The target is a polyketide cyclase from Heyndrickxia.

Target sequence: MAHYKFETKWVFDASSSATMDQVWDVLRSHEYEKWWEGVKAKVLESGDESGIGELRESFFKTKLPYTLSFKNRLTALEKPHLIQLEAYGELEGTGTYHISKSNKLIEVIYIWDVITTKHWMNIMAPIMRPMFKWNHDQVMHQGAVGLAKHLNMKLVQG

Starting nanobody sequence: EVKLVESGGGLVQPGGSLRLSCAASGSFFEDMAVGWYRQTPGKQRDLVADIGILGRTYYGDSVKGRFTISRDNTKNTVYLQMNSLKPEDTAVYYCYGKFIFLDPYWGQGTQVTVSS

The predicted pose of the binder on its target:
């Protein structure tokens, strides 16, 4: 199996407007197209009263001639600090948002830890590994910019 | 290139069973997530069931407990066993396959009709 682990850190200056609760609510929401350029989602299955078990299909428009998509299920929700999901399909793994605040800064750490078949990736890896990393970085930067704009925060790092 | 060919559709009475098969031509079937969608006239395709590269399955709420998806990587084939069929299961059933980094491949569809 081929393993991909990405860690992204977003830091926002939220001294004038946004709260951790608001950041959590936006990140928890499946309405990504309202703020995250190139990202859409739709709900396939509702979760319980807290939202755990909600299954979504997420679509990521790339600069390459394809759309990346996979299913993800919410597995842990601890407002306002934690959102965890499990992905499966053509890859399997976990995504975790950690949200914290120190003084005026809100920090979001996203850890994306997934595996896929190494047979397919061994053939494609010389090209796909750099392109996957580059595309991931572009998508995550667009997310940082979009969230900052959506909640009227300044992007400090992202 | 991957081609997906469905078979096993047809007319069946309520309460009956059908088994759909989808044979994939080409290489790397075991690297592909595979599954079934269905479509009734005037509606979008609905996900019926799928099975990932490590065998994890998903079933739509309306078919849970009645349908079973499975895959045989030695035969490059995905199956949908449909039991306790109802008139609302009537639809065109499409096989699909998805590799990471590629758009999905779709079959041409097979009609399932549940009618007395």
């Amino acid at each position: 199996m081929a393993h991909y682990k990405f860690e992204t850190k977003w830091v926002f200056d939220a001294s004038s407007s946004a709260t951790m609760d608001q950041v959590w609510d936006v990140l928890r929401s499946h309405e990504y197209e309202k703020w995250w350029e190139g990202v859409k989602a739709k709900v396939l299955e509702s979760g319980d009263e807290s939202g755990i078990g909600e299954l979504r299909e997420s679509f990521f428009k790339t600069k390459l001639p394809y759309t990346l998509s996979f299913k993800n299920r919410l597995t842990a929700l601890e407002k306002p600090h934690l959102i965890q999901l499990e992905a499966y399909g053509e890859l399997e793994g976990t995504g975790t948002y950690h949200i914290s605040k120190s003084n005026k800064l809100i920090e979001v750490i996203y850890i994306w830890d997934v595996i896929t078949t190494k047979h397919w990736m061994n053939i494609m890896a010389p090209i796909m590994r750099p392109m996957f990393k580059w595309n991931h970085d572009q998508v995550m930067h667009q997310g940082a910019v979009g969230l900052a704009k959506h909640l009227n925060m300044k992007l400090v790092q992202g | 290139e991957v081609k997906l060919v469905e078979s096993g559709g047809g007319l069946v009475q309520p309460g009956g069973s059908l088994r759909l098969s989808c044979a994939a031509s080409g290489s790397f079937f075991e690297d592909m997530a595979v599954g079934w969608y269905r479509q009734t006239p005037g509606k979008q395709r609905d996900l019926v069931a799928d099975i990932g590269i490590l065998g994890r399955t998903y079933y739509g709420d309306s078919v849970k407990g009645r349908f079973t998806i499975s895959r045989d990587n030695t035969k490059n084939t995905v199956y949908l066993q449909m039991n306790s069929l109802k008139p609302e299961d009537t639809a065109v059933y499409y096989c699909y396959g998805k590799f990471i980094f590629l758009d999905p491949y779709w079959g041409q569809g097979t009609q399932v009709t549940v009618s007395s």

All structures and binding changes described here are computational predictions, not experimental observations.

The first variant makes G52N, L54S and I100Y in the starting nanobody, which serves as the template until something improves on it. In CDR2, G52 grazes target G89 and L54 rests against target M1 and E92, while I100 in CDR3 contacts target E90, L91 and W120. The variant is predicted to bind more weakly and is dropped. It cannot be placed reliably on the target, so contacts do not explain the loss.

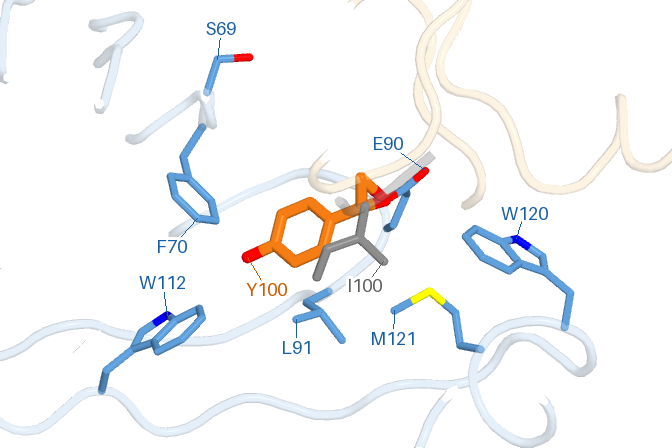
I100Y, with the old side chain in gray, the new one in orange and target residues, including E90, L91 and W120, in blue. In every panel, a dashed line is a polar contact in that particular model; the text counts only contacts that most of the models share.

Next come F28Y, D31L, D50W and Y58R. In CDR1, F28 lies against the target's helical H119 and I123, and D31 hydrogen-bonds to target T117 and H119. In CDR2, D50 forms a salt bridge with target K71, and Y58 covers target E45, L55 and Y88. The modelled interaction gets weaker, so the template stays. No dependable pose emerges. Replacing two polar anchors with hydrophobic side chains may be costly, but neither substitution is tested alone.

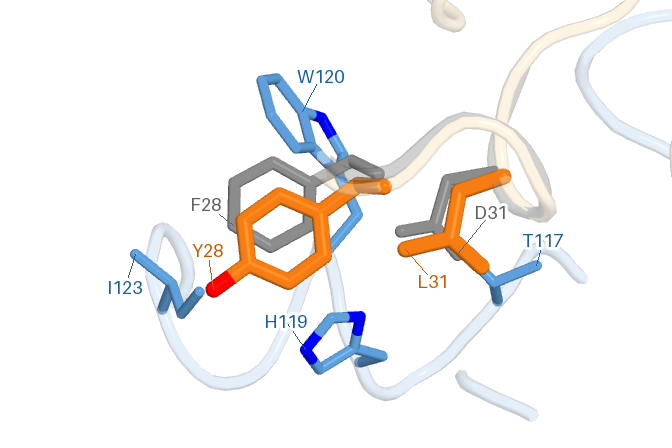
F28Y and D31L, laid onto the template's pose, beside target T117, H119, W120 and I123.

Another variant combines L54Y, I100M and L102A. The binder's L54 touches target M1 and E92, I100 touches target E90, L91 and W120, and L102 also leans on that tryptophan. Predicted binding is weaker, and the substitutions are discarded. With the pose uncertain, the effect of shortening residue 102 cannot be told apart from the other changes.

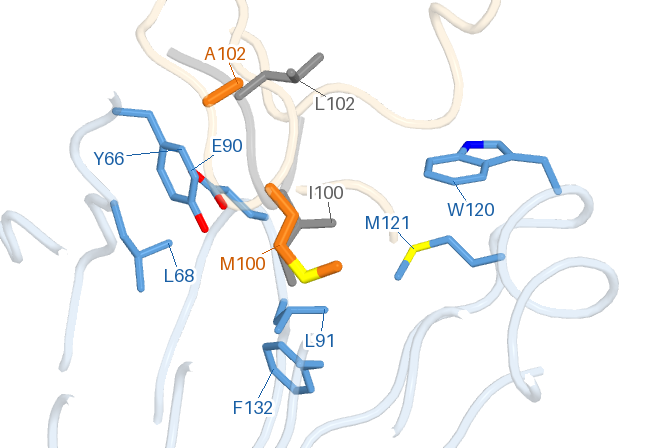
I100M and L102A, with target Y66, L91, W120 and F132.

F99L alters a single CDR3 residue, whose ring lies against target W120. This variant is predicted to bind more tightly and becomes the template. Leucine keeps the W120 contact, while binder L54 gains a contact with target I115 and binder I100 one with target T116. A smaller side chain that is still hydrophobic may let the loops settle closer to the target.

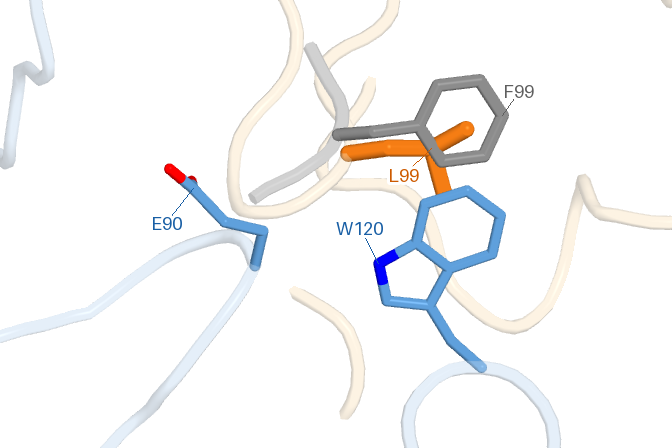
F99L beside target E90 and W120.

F28I, K98R and L102G are then made together. In the template, F28 contacts target H119, W120 and I123, K98 pairs with target E90, and L102 sits on target W120. The modelled interaction becomes much weaker, and none of the three is kept. There is no trustworthy pose to inspect, though glycine plausibly hurts by removing a side chain from W120 and loosening CDR3.

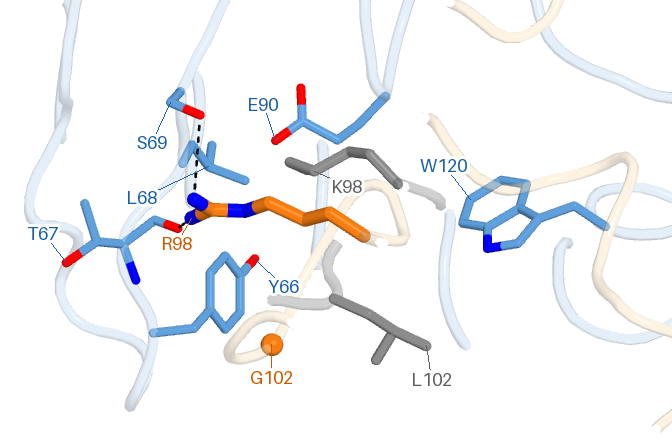
K98R and L102G, with target T67, S69, E90 and W120.

I53T changes a CDR2 residue that nestles among target M1, E90, T116 and T117 and shares a backbone hydrogen bond with target G89. The variant is predicted to bind much more weakly, so I53 stays. Its new contacts cannot be assigned with confidence. Threonine is branched like isoleucine but shorter and polar, which suggests that this site needs the nonpolar bulk, perhaps to hold the backbone bond in place.

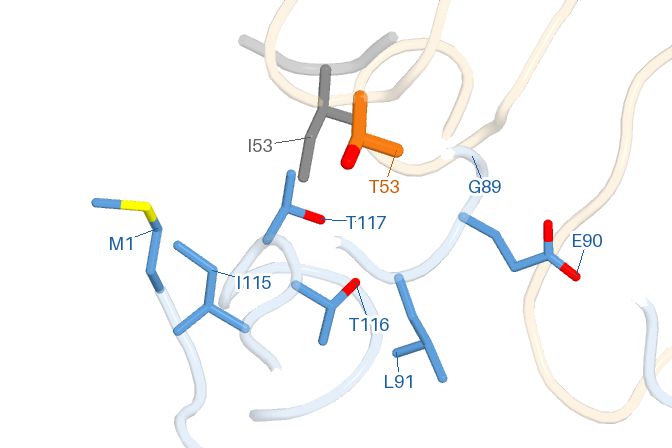
I53T among target M1, G89, E90, T116 and T117.

The next variant carries F28I, I100A, F101Y and D103E. Binder F28 lies on target H119, W120 and I123, and I100 contacts target E90, L91 and T116 while its backbone bonds to W120. Binder F101 sits among target Y66, M121, M128 and F132, and D103 only brushes target Y66 and T67. The modelled interaction gets stronger, and all four join L99 in the template.

Binder Y101 now reaches target Y4, L68, F70, L91 and M124, keeps F132 and hydrogen-bonds to W112. Binder A100 retains the L91 contact and the backbone bond, E103 rests on target Y66 and bonds to the T67 backbone, and I28 makes only glancing contact. Elsewhere, binder R56 gains a salt bridge to target E92 and K98 engages target S69, while L54 leaves target I115. A small residue at 100 may let the tyrosine enter a hydrophobic pocket that offers a partner for its hydroxyl, but no single substitution can be credited.

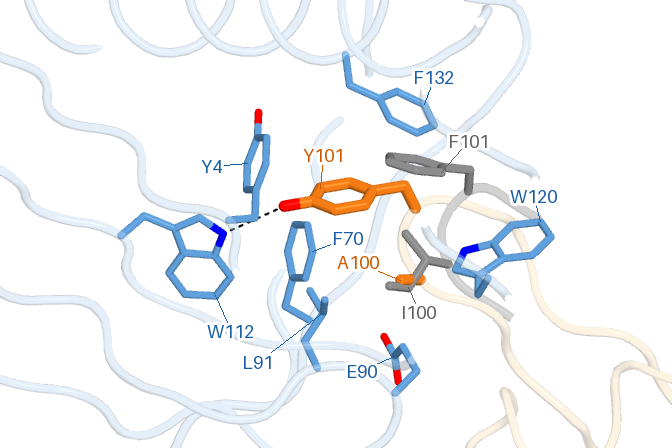
F101Y and I100A, with target Y4, F70, L91, W112, W120 and F132.

Y58A removes a CDR2 ring that contacts target L55 and Y88. Predicted binding is essentially unchanged, and the template keeps Y58. Alanine still touches target Y88, while in the framework Y37 gains hydrogen bonds to target E57 and K71, and L47 meets target L44. The ring seems dispensable, or these new contacts make up for it.

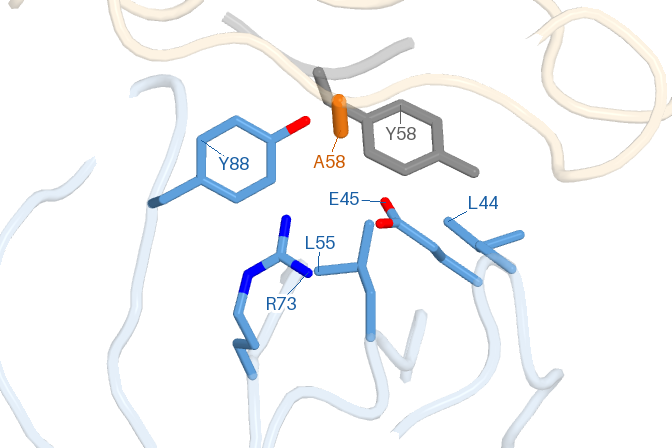
Y58A near target L44, E45, L55 and Y88.

D31G removes the CDR1 aspartate that hydrogen-bonds to target T117 and H119 and touches W120. The variant is predicted to bind more weakly and is set aside. Glycine merely skims target E90, T116 and T117. The lost hydrogen bonds probably matter more than a new contact between binder I53 and target E92.

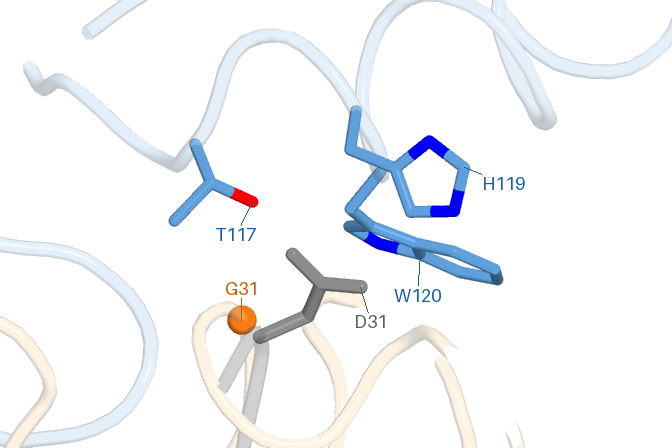
D31G beside target T117, H119 and W120.

R56N, L99N and A100M follow as a group. Binder R56 forms salt bridges with target E86 and E92, L99 lies on target W120, and A100 touches target L91. A much weaker interaction is predicted, leaving the template as it is. The model settles on no clear pose. Lost charge pairing, a polar group against the tryptophan and crowding at position 100 are all possible causes.

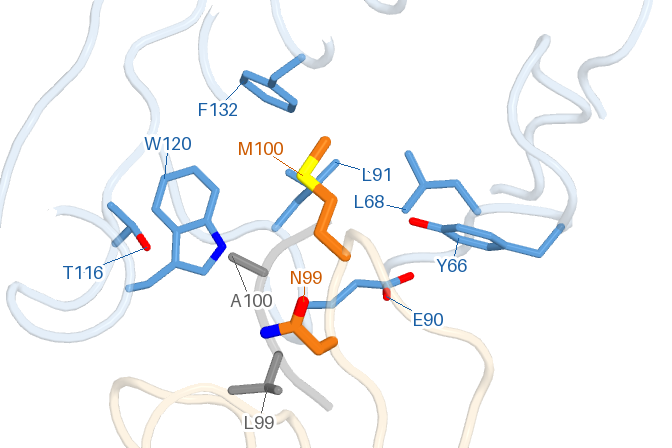
A100M and L99N, with target E90, L91, T116 and W120.

Another combination is T57A, Y58L and L102M. Binder T57 has no consistent target contact, Y58 rests on target L55 and Y88, and L102 on target W120. This variant is predicted to bind more tightly, and all three substitutions pass into the template. L58 and M102 keep their predecessors' partners, and A57 still makes no steady contact. In the framework, Y37 hydrogen-bonds to target E57 and K71, and R45 makes a backbone hydrogen bond with target K42. Binder R56 stops packing against target E86 but keeps the salt bridge. Because the Y37 bonds also appear with Y58A, a smaller residue at 58 may let the framework approach. Y58A brings no predicted gain, however, so those bonds alone are unlikely to explain this one.

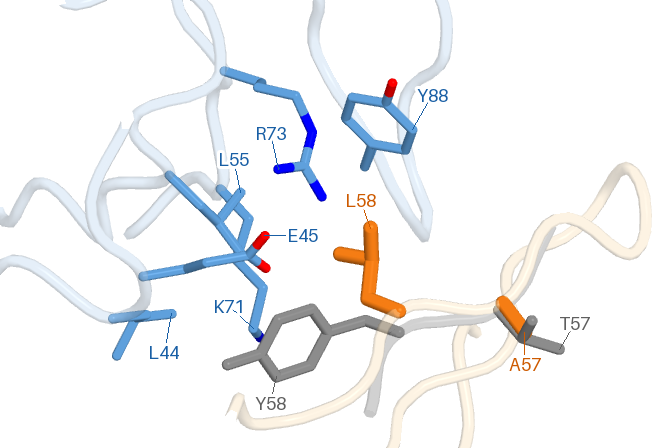
Y58L and T57A, with target L44, L55, K71 and Y88.

L54R, Y59E, L99F and A100E span two loops. In CDR2, L54 contacts target M1 and E92, and Y59 grazes target E45. In CDR3, L99 and A100 engage target W120, with A100 also touching L91. The modelled interaction gets much weaker, and the variant is dropped. Binder R54 gains a salt bridge to target E92 and E100 bonds to target T116, but F99 leaves target W120. The links from binder D31, Y37 and D46 to target H119, E57 and K42, respectively, also break. A larger, charged residue at 100, near target E90, may displace the loop, and the new salt bridge does not appear to compensate.

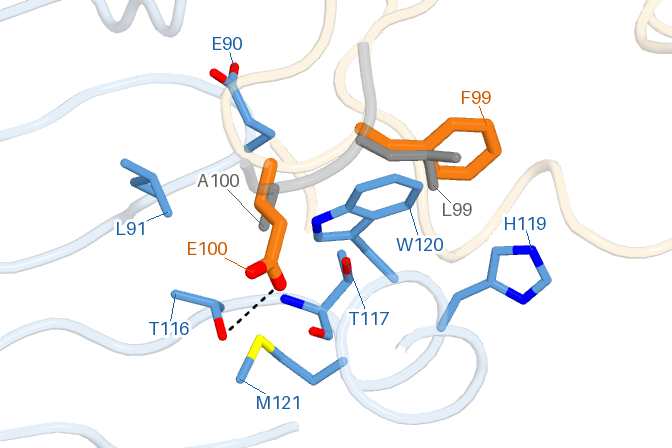
A100E and L99F, with target E90, L91, T116, H119 and W120.

M102G strips away a CDR3 side chain that lies on target W120. On its own, it makes predicted binding much weaker, so M102 is retained. Glycine forms a backbone hydrogen bond with target T67, and further backbone bonds appear at target E92 and E45. Meanwhile, binder Y37 loses target E57, and binder R45 and D46 lose target K42. The methionine probably helps set the orientation of the whole nanobody, which fits the weaker predictions for the earlier combinations containing L102A and L102G.

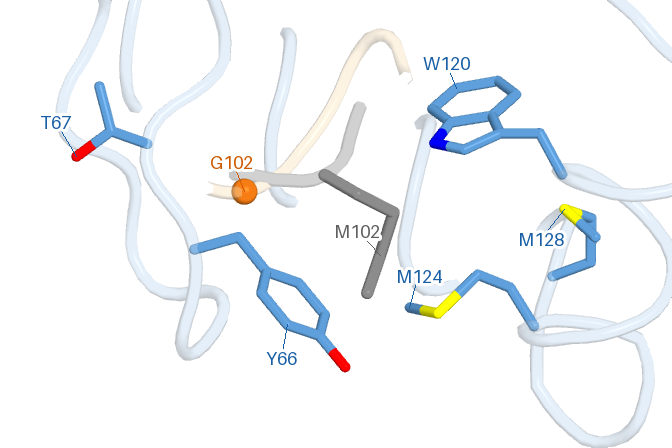
M102G with target Y66, T67, W120, M124 and M128.

K98N replaces the CDR3 lysine that forms a salt bridge with target E90 and bonds to the backbone of target S69. The variant is predicted to bind more weakly, and the template keeps K98. Asparagine still hydrogen-bonds to E90 but no longer reaches S69. Lysine's length and charge seem to suit this spot, although arginine, seen only in a combination, cannot be judged separately.

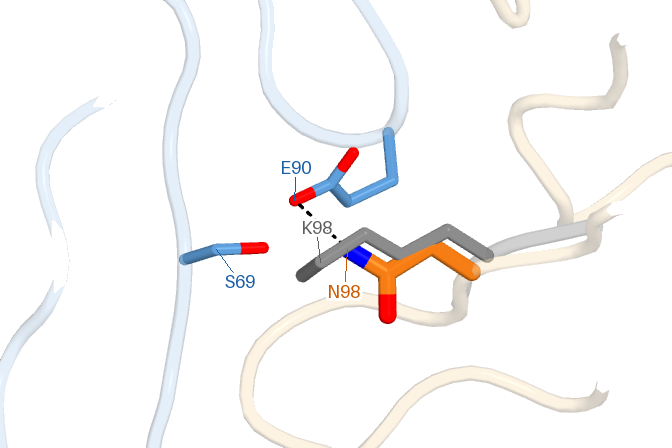
K98N beside target S69 and E90.

R56S, Y59I, Y96F and L99F make up the next variant. Binder R56 pairs with target E86 and E92, bonds to the A87 backbone and lies on Y88. Binder Y59 brushes target E45, Y96 hydrogen-bonds to target K71, and L99 contacts target W120. The modelled interaction weakens, and nothing is carried forward. Serine manages only a hydrogen bond to target E92, F96 hardly reaches K71, and F99 stays on W120. The missing salt bridges and tyrosine hydroxyl are plausible causes, as is undoing F99L.

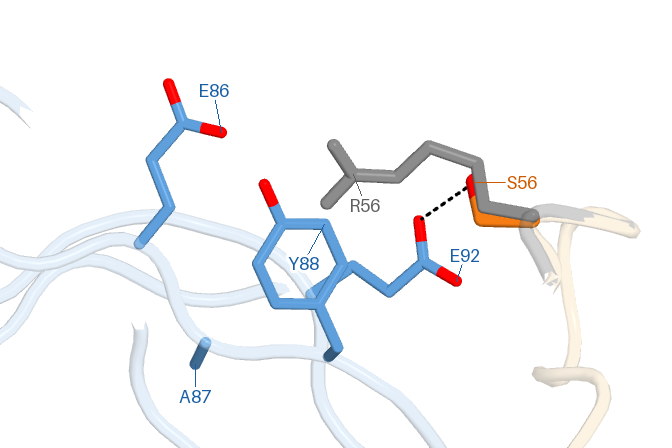
R56S with target E86, A87, Y88 and E92.

S27R changes a CDR1 serine that only skims target H119. Predicted binding stays about the same, and the template keeps S27. Arginine makes the same marginal contact, suggesting that this position lies at the rim of the interface.

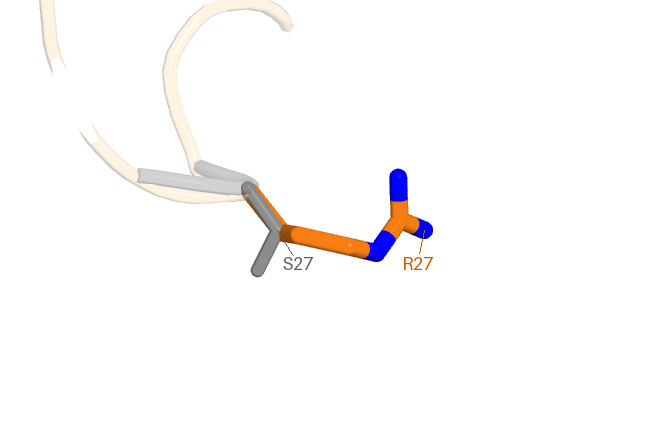
S27R, with no target residue close enough to be drawn.

The best design overall carries F28I, T57A, Y58L, F99L, I100A, F101Y, L102M and D103E. It is predicted to bind much more tightly than the starting nanobody, with moderate confidence in the modelled interface.

Final sequence: EVKLVESGGGLVQPGGSLRLSCAASGSIFEDMAVGWYRQTPGKQRDLVADIGILGRALYGDSVKGRFTISRDNTKNTVYLQMNSLKPEDTAVYYCYGKLAYMEPYWGQGTQVTVSS

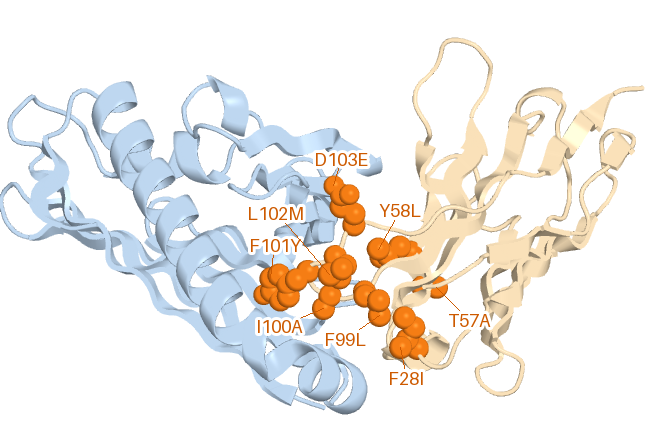
The final complex, with the target in pale blue, the binder in pale orange and the side chains that differ from the start as orange spheres.

Against this target, the predictions favor a CDR3 that fits closely around target W120, with leucine at binder position 99 and a sizeable hydrophobic side chain such as methionine at 102. Alanine at 100, glutamate at 103 and a tyrosine at 101 that reaches target W112 are supported as part of a group, not individually. In CDR2, position 53 favors nonpolar isoleucine over threonine.

Around this core, the predictions favor matched polar partners: binder D31 for target T117 and H119, and binder K98 for target E90 and S69. Less direct evidence supports binder R56 against target E86 and E92, and binder D50 and Y96 against target K71. Binder positions 27 and 58 tolerate some variation. The changes to avoid are glycine at 31 or 102, a short polar residue at 53 or 98, phenylalanine at 99 and, more tentatively, a bulky or charged side chain at 100.